User: What chemical problem does a minibinder face on this DUF177 domain-containing protein from Parachlamydiaceae?

Target, possibly a single domain: MDDVFKIYVDQLRDGHEKDIHESLSPEFLDVNERDLDFKKIVELKGVAYTAEDELVLNWTIQAEALIACSICDEKVPVEIYIDNFYHSEPLSEIKGAIFNFKDLLRETILLEVPAFAECNDGNCPRRQEVSKYLKEPSQDQTDEEDGYQPFADLDWKQ

Starting binder: GPSIEDVARAFADWYERQGGDDELAEEYLRELLRVAFPQMSEAIVERNAQKILARLRLQMAIKARRRNQ

A model of the two together, with the target as the first chain:
Amino acid sequence: MDDVFKIYVDQLRDGHEKDIHESLSPEFLDVNERDLDFKKIVELKGVAYTAEDELVLNWTIQAEALIACSICDEKVPVEIYIDNFYHSEPLSEIKGAIFNFKDLLRETILLEVPAFAECNDGNCPRRQEVSKYLKEPSQDQTDEEDGYQPFADLDWKQ
Amino acid sequence: GPSIEDVARAFADWYERQGGDDELAEEYLRELLRVAFPQMSEAIVERNAQKILARLRLQMAIKARRRNQ
Repeated sequence: MDDVFKIYVDQLRDGHEKDIHESLSPEFLDVNERDLDFKKIVELKGVAYTAEDELVLNWTIQAEALIACSICDEKVPVEIYIDNFYHSEPLSEIKGAIFNFKDLLRETILLEVPAFAECNDGNCPRRQEVSKYLKEPSQDQTDEEDGYQPFADLDWKQ
Repeated sequence: GPSIEDVARAFADWYERQGGDDELAEEYLRELLRVAFPQMSEAIVERNAQKILARLRLQMAIKARRRNQ
């Protein structure tokens, strides 16, 4: 296991902050999806300290995801930037005074990956090709105008 | 009209409320995309539904693990 992901809580005496400044290979993100990849270094910067019987982490995290464009499937770089990431962990739950943040960091980054990306700043040049694959207007009409309201109770704008 | 991101977010909210039941989820998402984007071809609908669902499944697995800790 890589020690770079470990915080030794016994080194955080009363009032001491530990500076955390890591440049991490993205392999720990362990992604096995065709449409999502990470190739650039993950940057982690911030502090760890103890307060009120908890370990506190306050970090800035930067990563870059490569996400397949929703229109043309070309990989699109998408910045994942988390400032003021905050996490607290009860000291009673930390065995052996060692907190391993590898899974926490991986999950925090993956939760911020958008489900959608589009190349060319939202203006995929192949968008017109999508229009070419539409059904002929007069041949495949559906007659179901009533009763289809799957989003009737949803707020489209937040 | 809605963006693909709007559809993905609305679907994600519904899917989480249903507890991640996969039985009809992809077909439901395809239908939502067809309604929101009537000019989108079936091939593109299928690809986007699979991408959205794969990403959502990954994120829901993470959230589920955190709740059980």

Expert: It must cover greasy side chains while satisfying the acids and exposed backbone beside them. The starting binder's third helix runs past the target's acidic Glu33, Asp73 and Glu107 and nonpolar Leu110, Leu111 and Ala115. Its first two helices meet the target's Phe116 and C-terminal tail. All structures and outcomes here reflect a prediction model's reading of the interface, with nothing measured in a laboratory.

User: With the starting binder as the incumbent, how do Pro2Lys, Arg9Val and Arg66Met fare?

Expert: They bring a large predicted loss. The candidate cannot be placed reliably, so only the old contacts offer clues. Binder Pro2 rests against the target's Trp156, and Arg9 has no steady partner. Arg66 forms a salt bridge with the target's Glu107 and a hydrogen bond to Thr108, a role uncharged methionine is unlikely to fill.

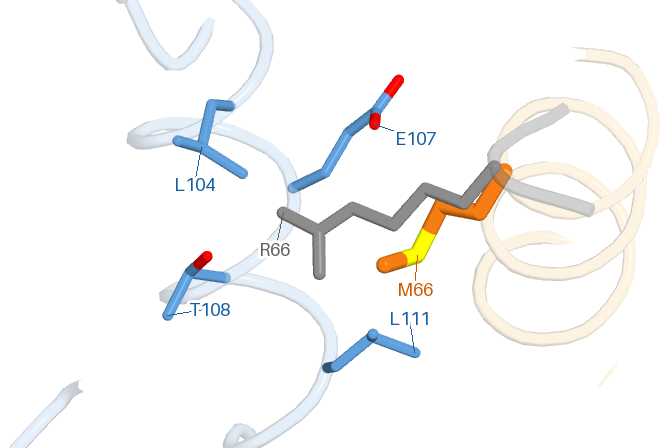
Arg66Met near target Glu107 and Thr108, with the old side chain gray, the new one orange and target residues blue. In every panel, a dashed line is a polar contact in that particular model; a bond that most other predictions lack is treated as absent in the text.

User: What about Leu32Arg, Arg47Ile and Arg55Lys?

Expert: That combination is predicted to be very harmful, leaving the binding mode uncertain. Arginine puts charge where Leu32 meets the target's nonpolar Pro150 and Phe151, and isoleucine cannot keep Arg47's salt bridge to Asp73. Lysine stays positive but may not reproduce Arg55's hold on the target's Glu33 and Pro114 backbone.

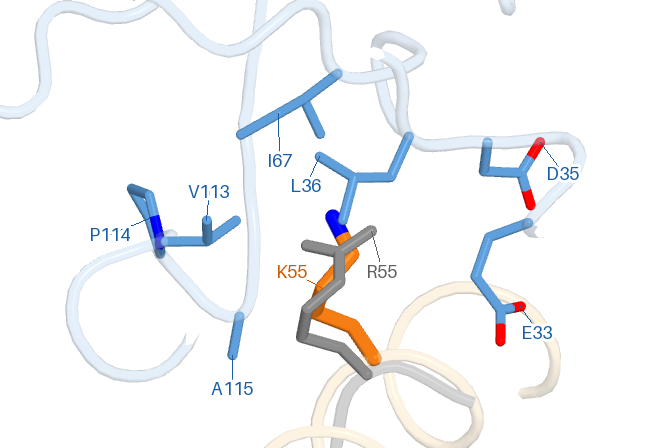
Arg55Lys beside target Glu33, Val113, Pro114 and Ala115.

User: And Ile4Arg, Phe11Tyr and Arg66Met?

Expert: This candidate underperforms in silico, with no dependable placement. In the incumbent's first helix, Ile4 lies against the target's Phe116, while Phe11 only grazes Phe151. Both mutations add polarity near aromatic rings, and Arg66Met again removes a charge facing the target's Glu107. Any of them could contribute.

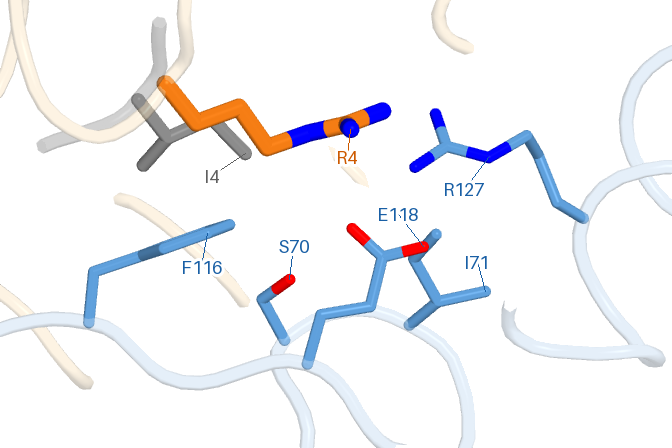
Ile4Arg with target Phe116, Glu118 and Arg127.

User: What follows from Tyr28Lys, Leu32Ile and Gln59Phe?

Expert: A predicted loss, and an unresolved pose. Binder Tyr28 has no consistent partner, and isoleucine reshapes the side chain facing the target's Pro150 and Phe151. Gln59 hydrogen-bonds to the target backbone at Leu110 and Val113. A phenyl ring cannot do that, which may leave those backbone groups unsatisfied.

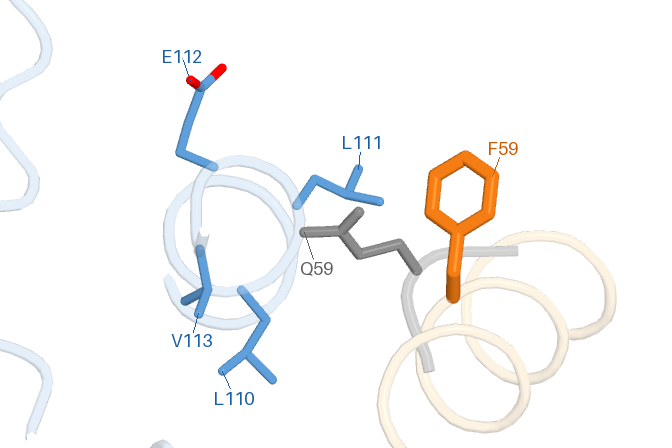
Gln59Phe alongside target Leu110, Leu111 and Val113.

User: How about Arg47Pro with Arg66Lys?

Expert: The pair is predicted to be deleterious, and the docking is uncertain. Proline gives up the salt bridge to the target's Asp73 and may distort the binder's third helix. Lysine keeps the charge at 66, but offers fewer hydrogen-bond donors to share between the target's Glu107 and Thr108.

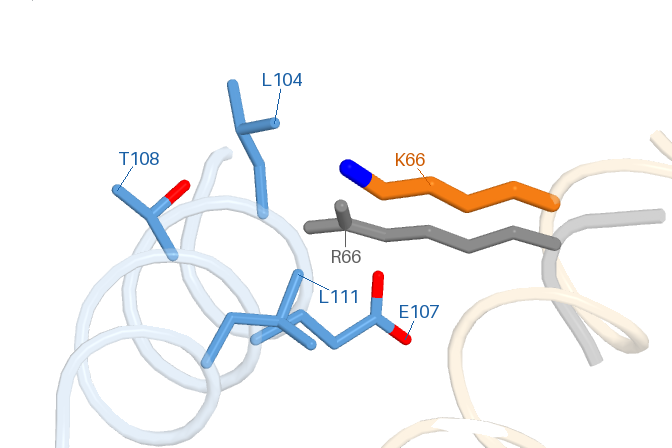
Arg66Lys near target Leu104, Glu107 and Thr108.

User: What do Phe37Leu and Ile44Leu do?

Expert: They give a predicted gain, and both enter the incumbent. Binder Ile44 only brushes the target's Ser70, Ile71 and Val130, whereas leucine settles against Val130, perhaps because it branches farther from the backbone. Loop position 37 has no steady partner either way. Elsewhere, binder Asn48 adds a hydrogen bond to the target's Ser70, and Ile52 meets Ala115.

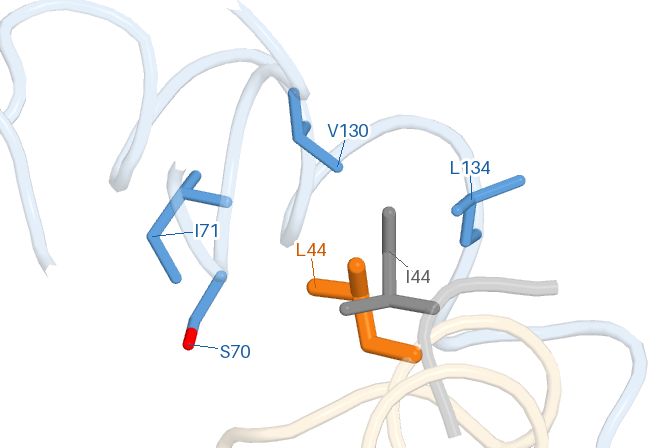
Ile44Leu among target Ser70, Ile71 and Val130.

User: How do Glu5Leu, Lys51Met and Lys63Phe compare with that incumbent?

Expert: They are predicted to be harmful. The pose moves, and binder position 5 loses the target's Phe116, while Phe63 touches Leu111 as lysine does. Met51 lies against the target's Asp35, Ala68 and Ser70, but gives up lysine's salt bridge to Asp73 and hydrogen bond to the Cys69 backbone. Nonpolar contact is probably a poor substitute between acids.

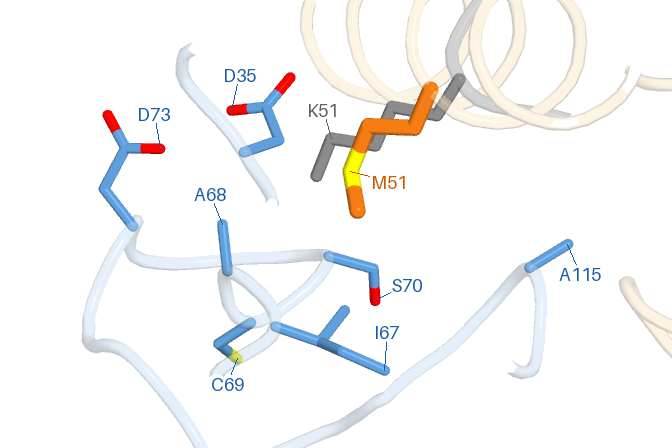
Lys51Met among target Asp35, Ala68, Cys69, Ser70 and Asp73.

User: And Leu32Ala, Ala36Val and Arg65Tyr?

Expert: The candidate badly underperforms in silico and finds no trustworthy pose. In the incumbent's second helix, Leu32 touches the target's Pro150 and Leu154, and Ala36 touches Phe151 and Trp156. Shrinking one and enlarging the other could spoil that fit, while tyrosine forfeits Arg65's salt bridge to the target's Glu107.

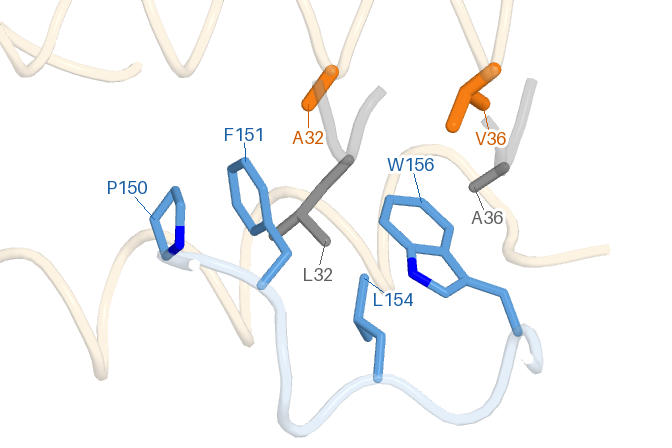
Leu32Ala and Ala36Val with target Pro150, Phe151, Leu154 and Trp156.

User: What happens with Ala8Val, Trp14Tyr and Lys51Arg?

Expert: They are predicted to be beneficial, and all are carried forward. In a shifted pose, the larger Val8 reaches the target's Phe116, while Tyr14 loses tryptophan's contact with Leu154. Arg51 drops the bond to the target's Cys69 backbone but forms salt bridges with both Asp35 and Asp73, which plausibly suits its broad guanidinium group. Binder Leu37 now meets the target's Arg127, and Leu44 leaves Val130. No mutation can be credited alone.

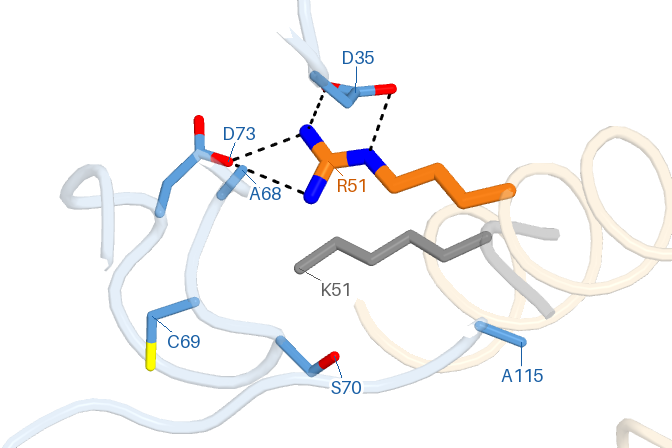
Lys51Arg with target Asp35, Cys69 and Asp73.

User: How does that incumbent take Asn48Ser and Ile62Glu?

Expert: With a large predicted loss. The shorter Ser48 keeps only the backbone hydrogen bond from asparagine's contacts with the target's Ser70. Glu62 touches the target's Leu110 instead of Glu107 and Leu111, bringing negative charge near an acid. The binder's Arg65 also loses its salt bridge to Glu107, as does Arg55 to Glu33.

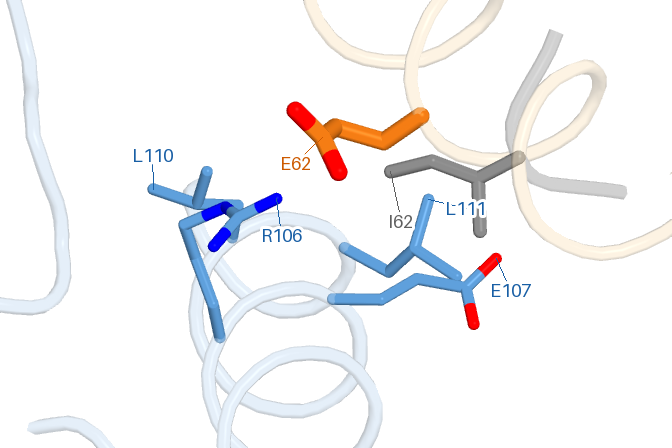
Ile62Glu beside target Arg106, Glu107, Leu110 and Leu111.

User: What about Leu37Trp and Gln59Val?

Expert: Together they are predicted to be deleterious. The pose shifts, and Trp37 adds the target's Ile71 to its Arg127 contact, but binder Val8 leaves Phe116. Val59 still touches the target's Leu111, yet cannot make glutamine's hydrogen bonds to the backbone of Leu110, Leu111 and Val113. Extra nonpolar contact apparently fails to compensate.

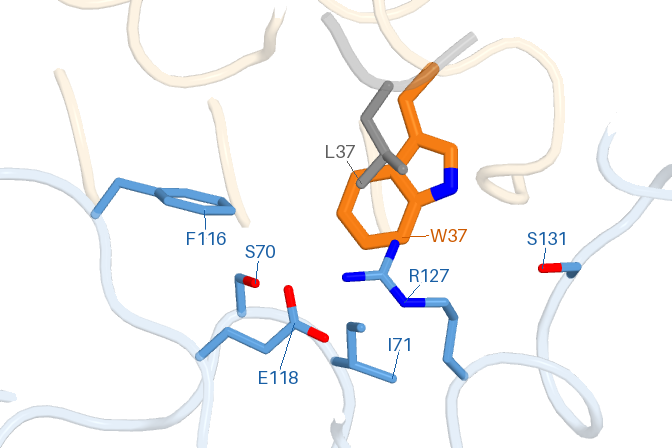
Leu37Trp near target Ile71, Phe116 and Arg127.

User: And Arg51Lys with Ile62Glu?

Expert: This candidate heavily underperforms in silico. Lys51 regains the target's Cys69 backbone but loses the salt bridge to Asp35. In the altered pose, Glu62 pairs with the target's Arg106 and leaves Glu107 and Leu111. Both Glu62 candidates lose the binder's Arg55 bridge to Glu33 and its Gln59 bond to the Leu111 backbone, suggesting that glutamate unsettles the helix's seating even when it finds a partner.

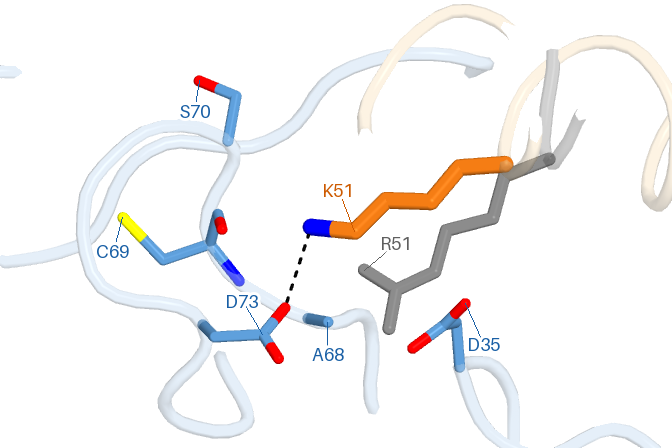
Arg51Lys with target Asp35, Cys69 and Asp73.

User: What comes of Leu44Asn and Arg66Gly?

Expert: They are predicted to be highly harmful. The binder shifts, and Asn44 turns a marginal contact into a hydrogen bond to the target's Ile71 backbone. Glycine, however, surrenders Arg66's salt bridge to the target's Glu107 and hydrogen bonds to Thr108 and the Leu104 backbone. That probably frees the end of the helix, which glycine may also fray.

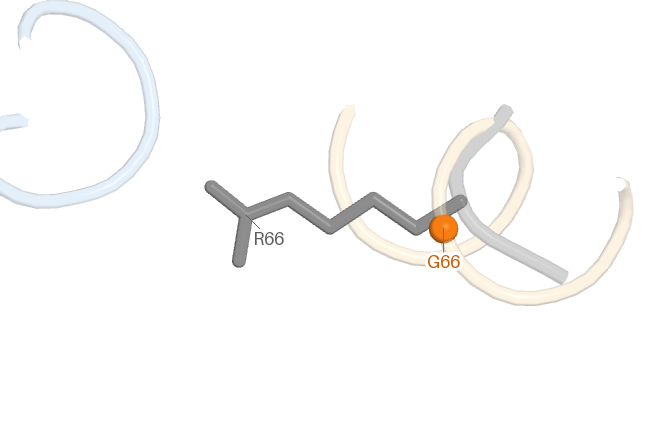
Arg66Gly, with the old binder laid onto the new pose and no target residue near enough to draw.

User: How about Asn48Ile, Arg55Asn and Arg66Asp?

Expert: The result is a large predicted loss, without a credible pose. Isoleucine cannot replace Asn48's hydrogen bonds to the target's Ser70, and asparagine lacks the charge and reach Arg55 offers Glu33. Aspartate at 66 would likely repel the target's Glu107.

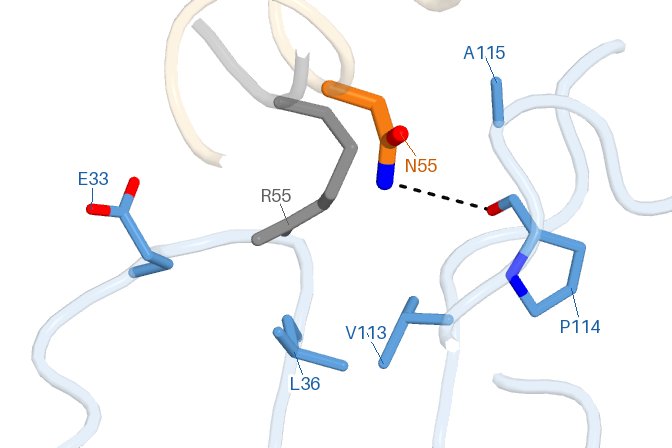
Arg55Asn beside target Glu33, Val113 and Ala115.

User: What do Glu5Ala, Val7Gln and Lys63Arg do?

Expert: This candidate outperforms the incumbent in silico and replaces it. The mutated positions explain little: binder position 5 still skims the target's Phe116, position 7 still lacks a partner, and Arg63 touches Leu111 as lysine does. The pose adjusts, letting binder Arg47 hydrogen-bond to the target's Ser70 backbone and Leu56 meet Ala115, so the benefit may be indirect.

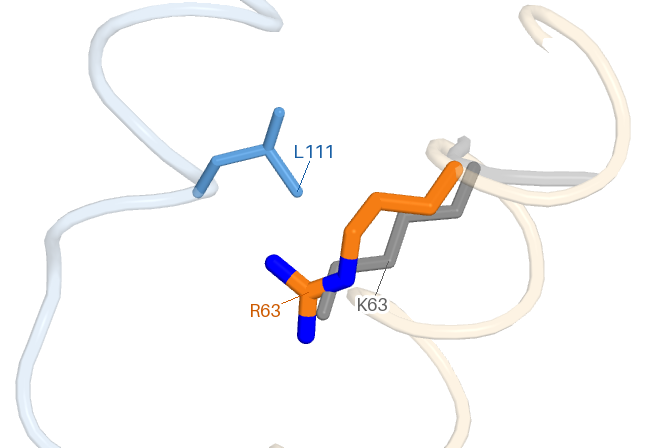
Lys63Arg next to target Leu111.

User: And Ile4Leu, Leu37Phe and Arg63Met?

Expert: They are predicted to be strongly deleterious, although Leu4 keeps the target's Phe116 and Met63 keeps Leu111. Phe37 adds Phe116 to its Arg127 contact, while binder Val8 loses Phe116, and Arg47 and Asn48 each lose a hydrogen bond at the target's Ser70. A bulky ring at 37 may disturb its neighbors, but the contacts hardly explain so large a loss.

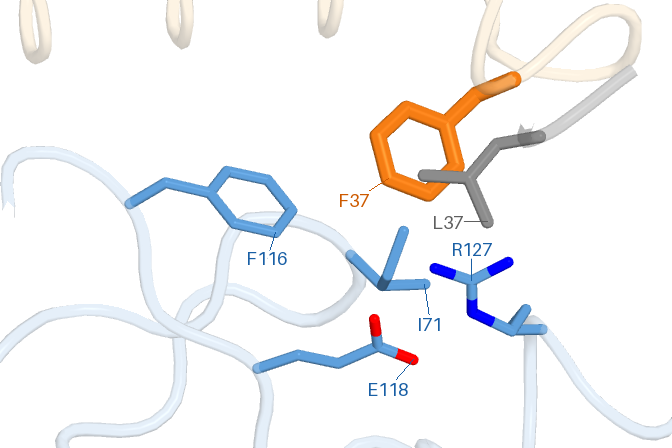
Leu37Phe among target Ile71, Phe116 and Arg127.

User: Which design is best overall?

Expert: The incumbent carrying Glu5Ala, Val7Gln, Ala8Val, Trp14Tyr, Phe37Leu, Ile44Leu, Lys51Arg and Lys63Arg. It far outperforms the start in silico and has a confidently predicted interface.

Its sequence: GPSIADQVRAFADYYERQGGDDELAEEYLRELLRVALPQMSEALVERNAQRILARLRLQMAIRARRRNQ

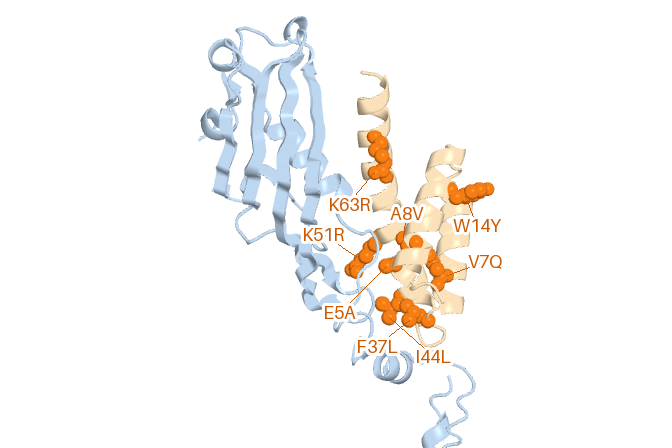
The whole final complex, target pale blue and binder pale orange, with side chains that differ from the start as orange spheres.

User: So what does this target want from a binder?

Expert: The predictions favor a third helix that presents arginines to the target's acids: binder position 47 to Asp73, 51 to Asp35 and Asp73, 55 to Glu33, and 65 and 66 to Glu107. They favor amides for hydrogen bonding, with Asn48 at the target's Ser70 and Gln59 at the backbone of Leu110, Leu111 and Val113.

Nonpolar contact completes the modelled fit. Binder Ile4 and Val8 cover the target's Phe116, Ile52 and Leu56 cover Ala115, Ile62 and Arg63 lie against Leu111, and Leu37 rests on Arg127.

The predictions disfavor replacing those acid-facing arginines or the amides, placing an acid at 62, or putting an aromatic ring at 37. Because mutations always come in groups, these preferences are inferences, best supported where losses recur, as at binder positions 62 and 66.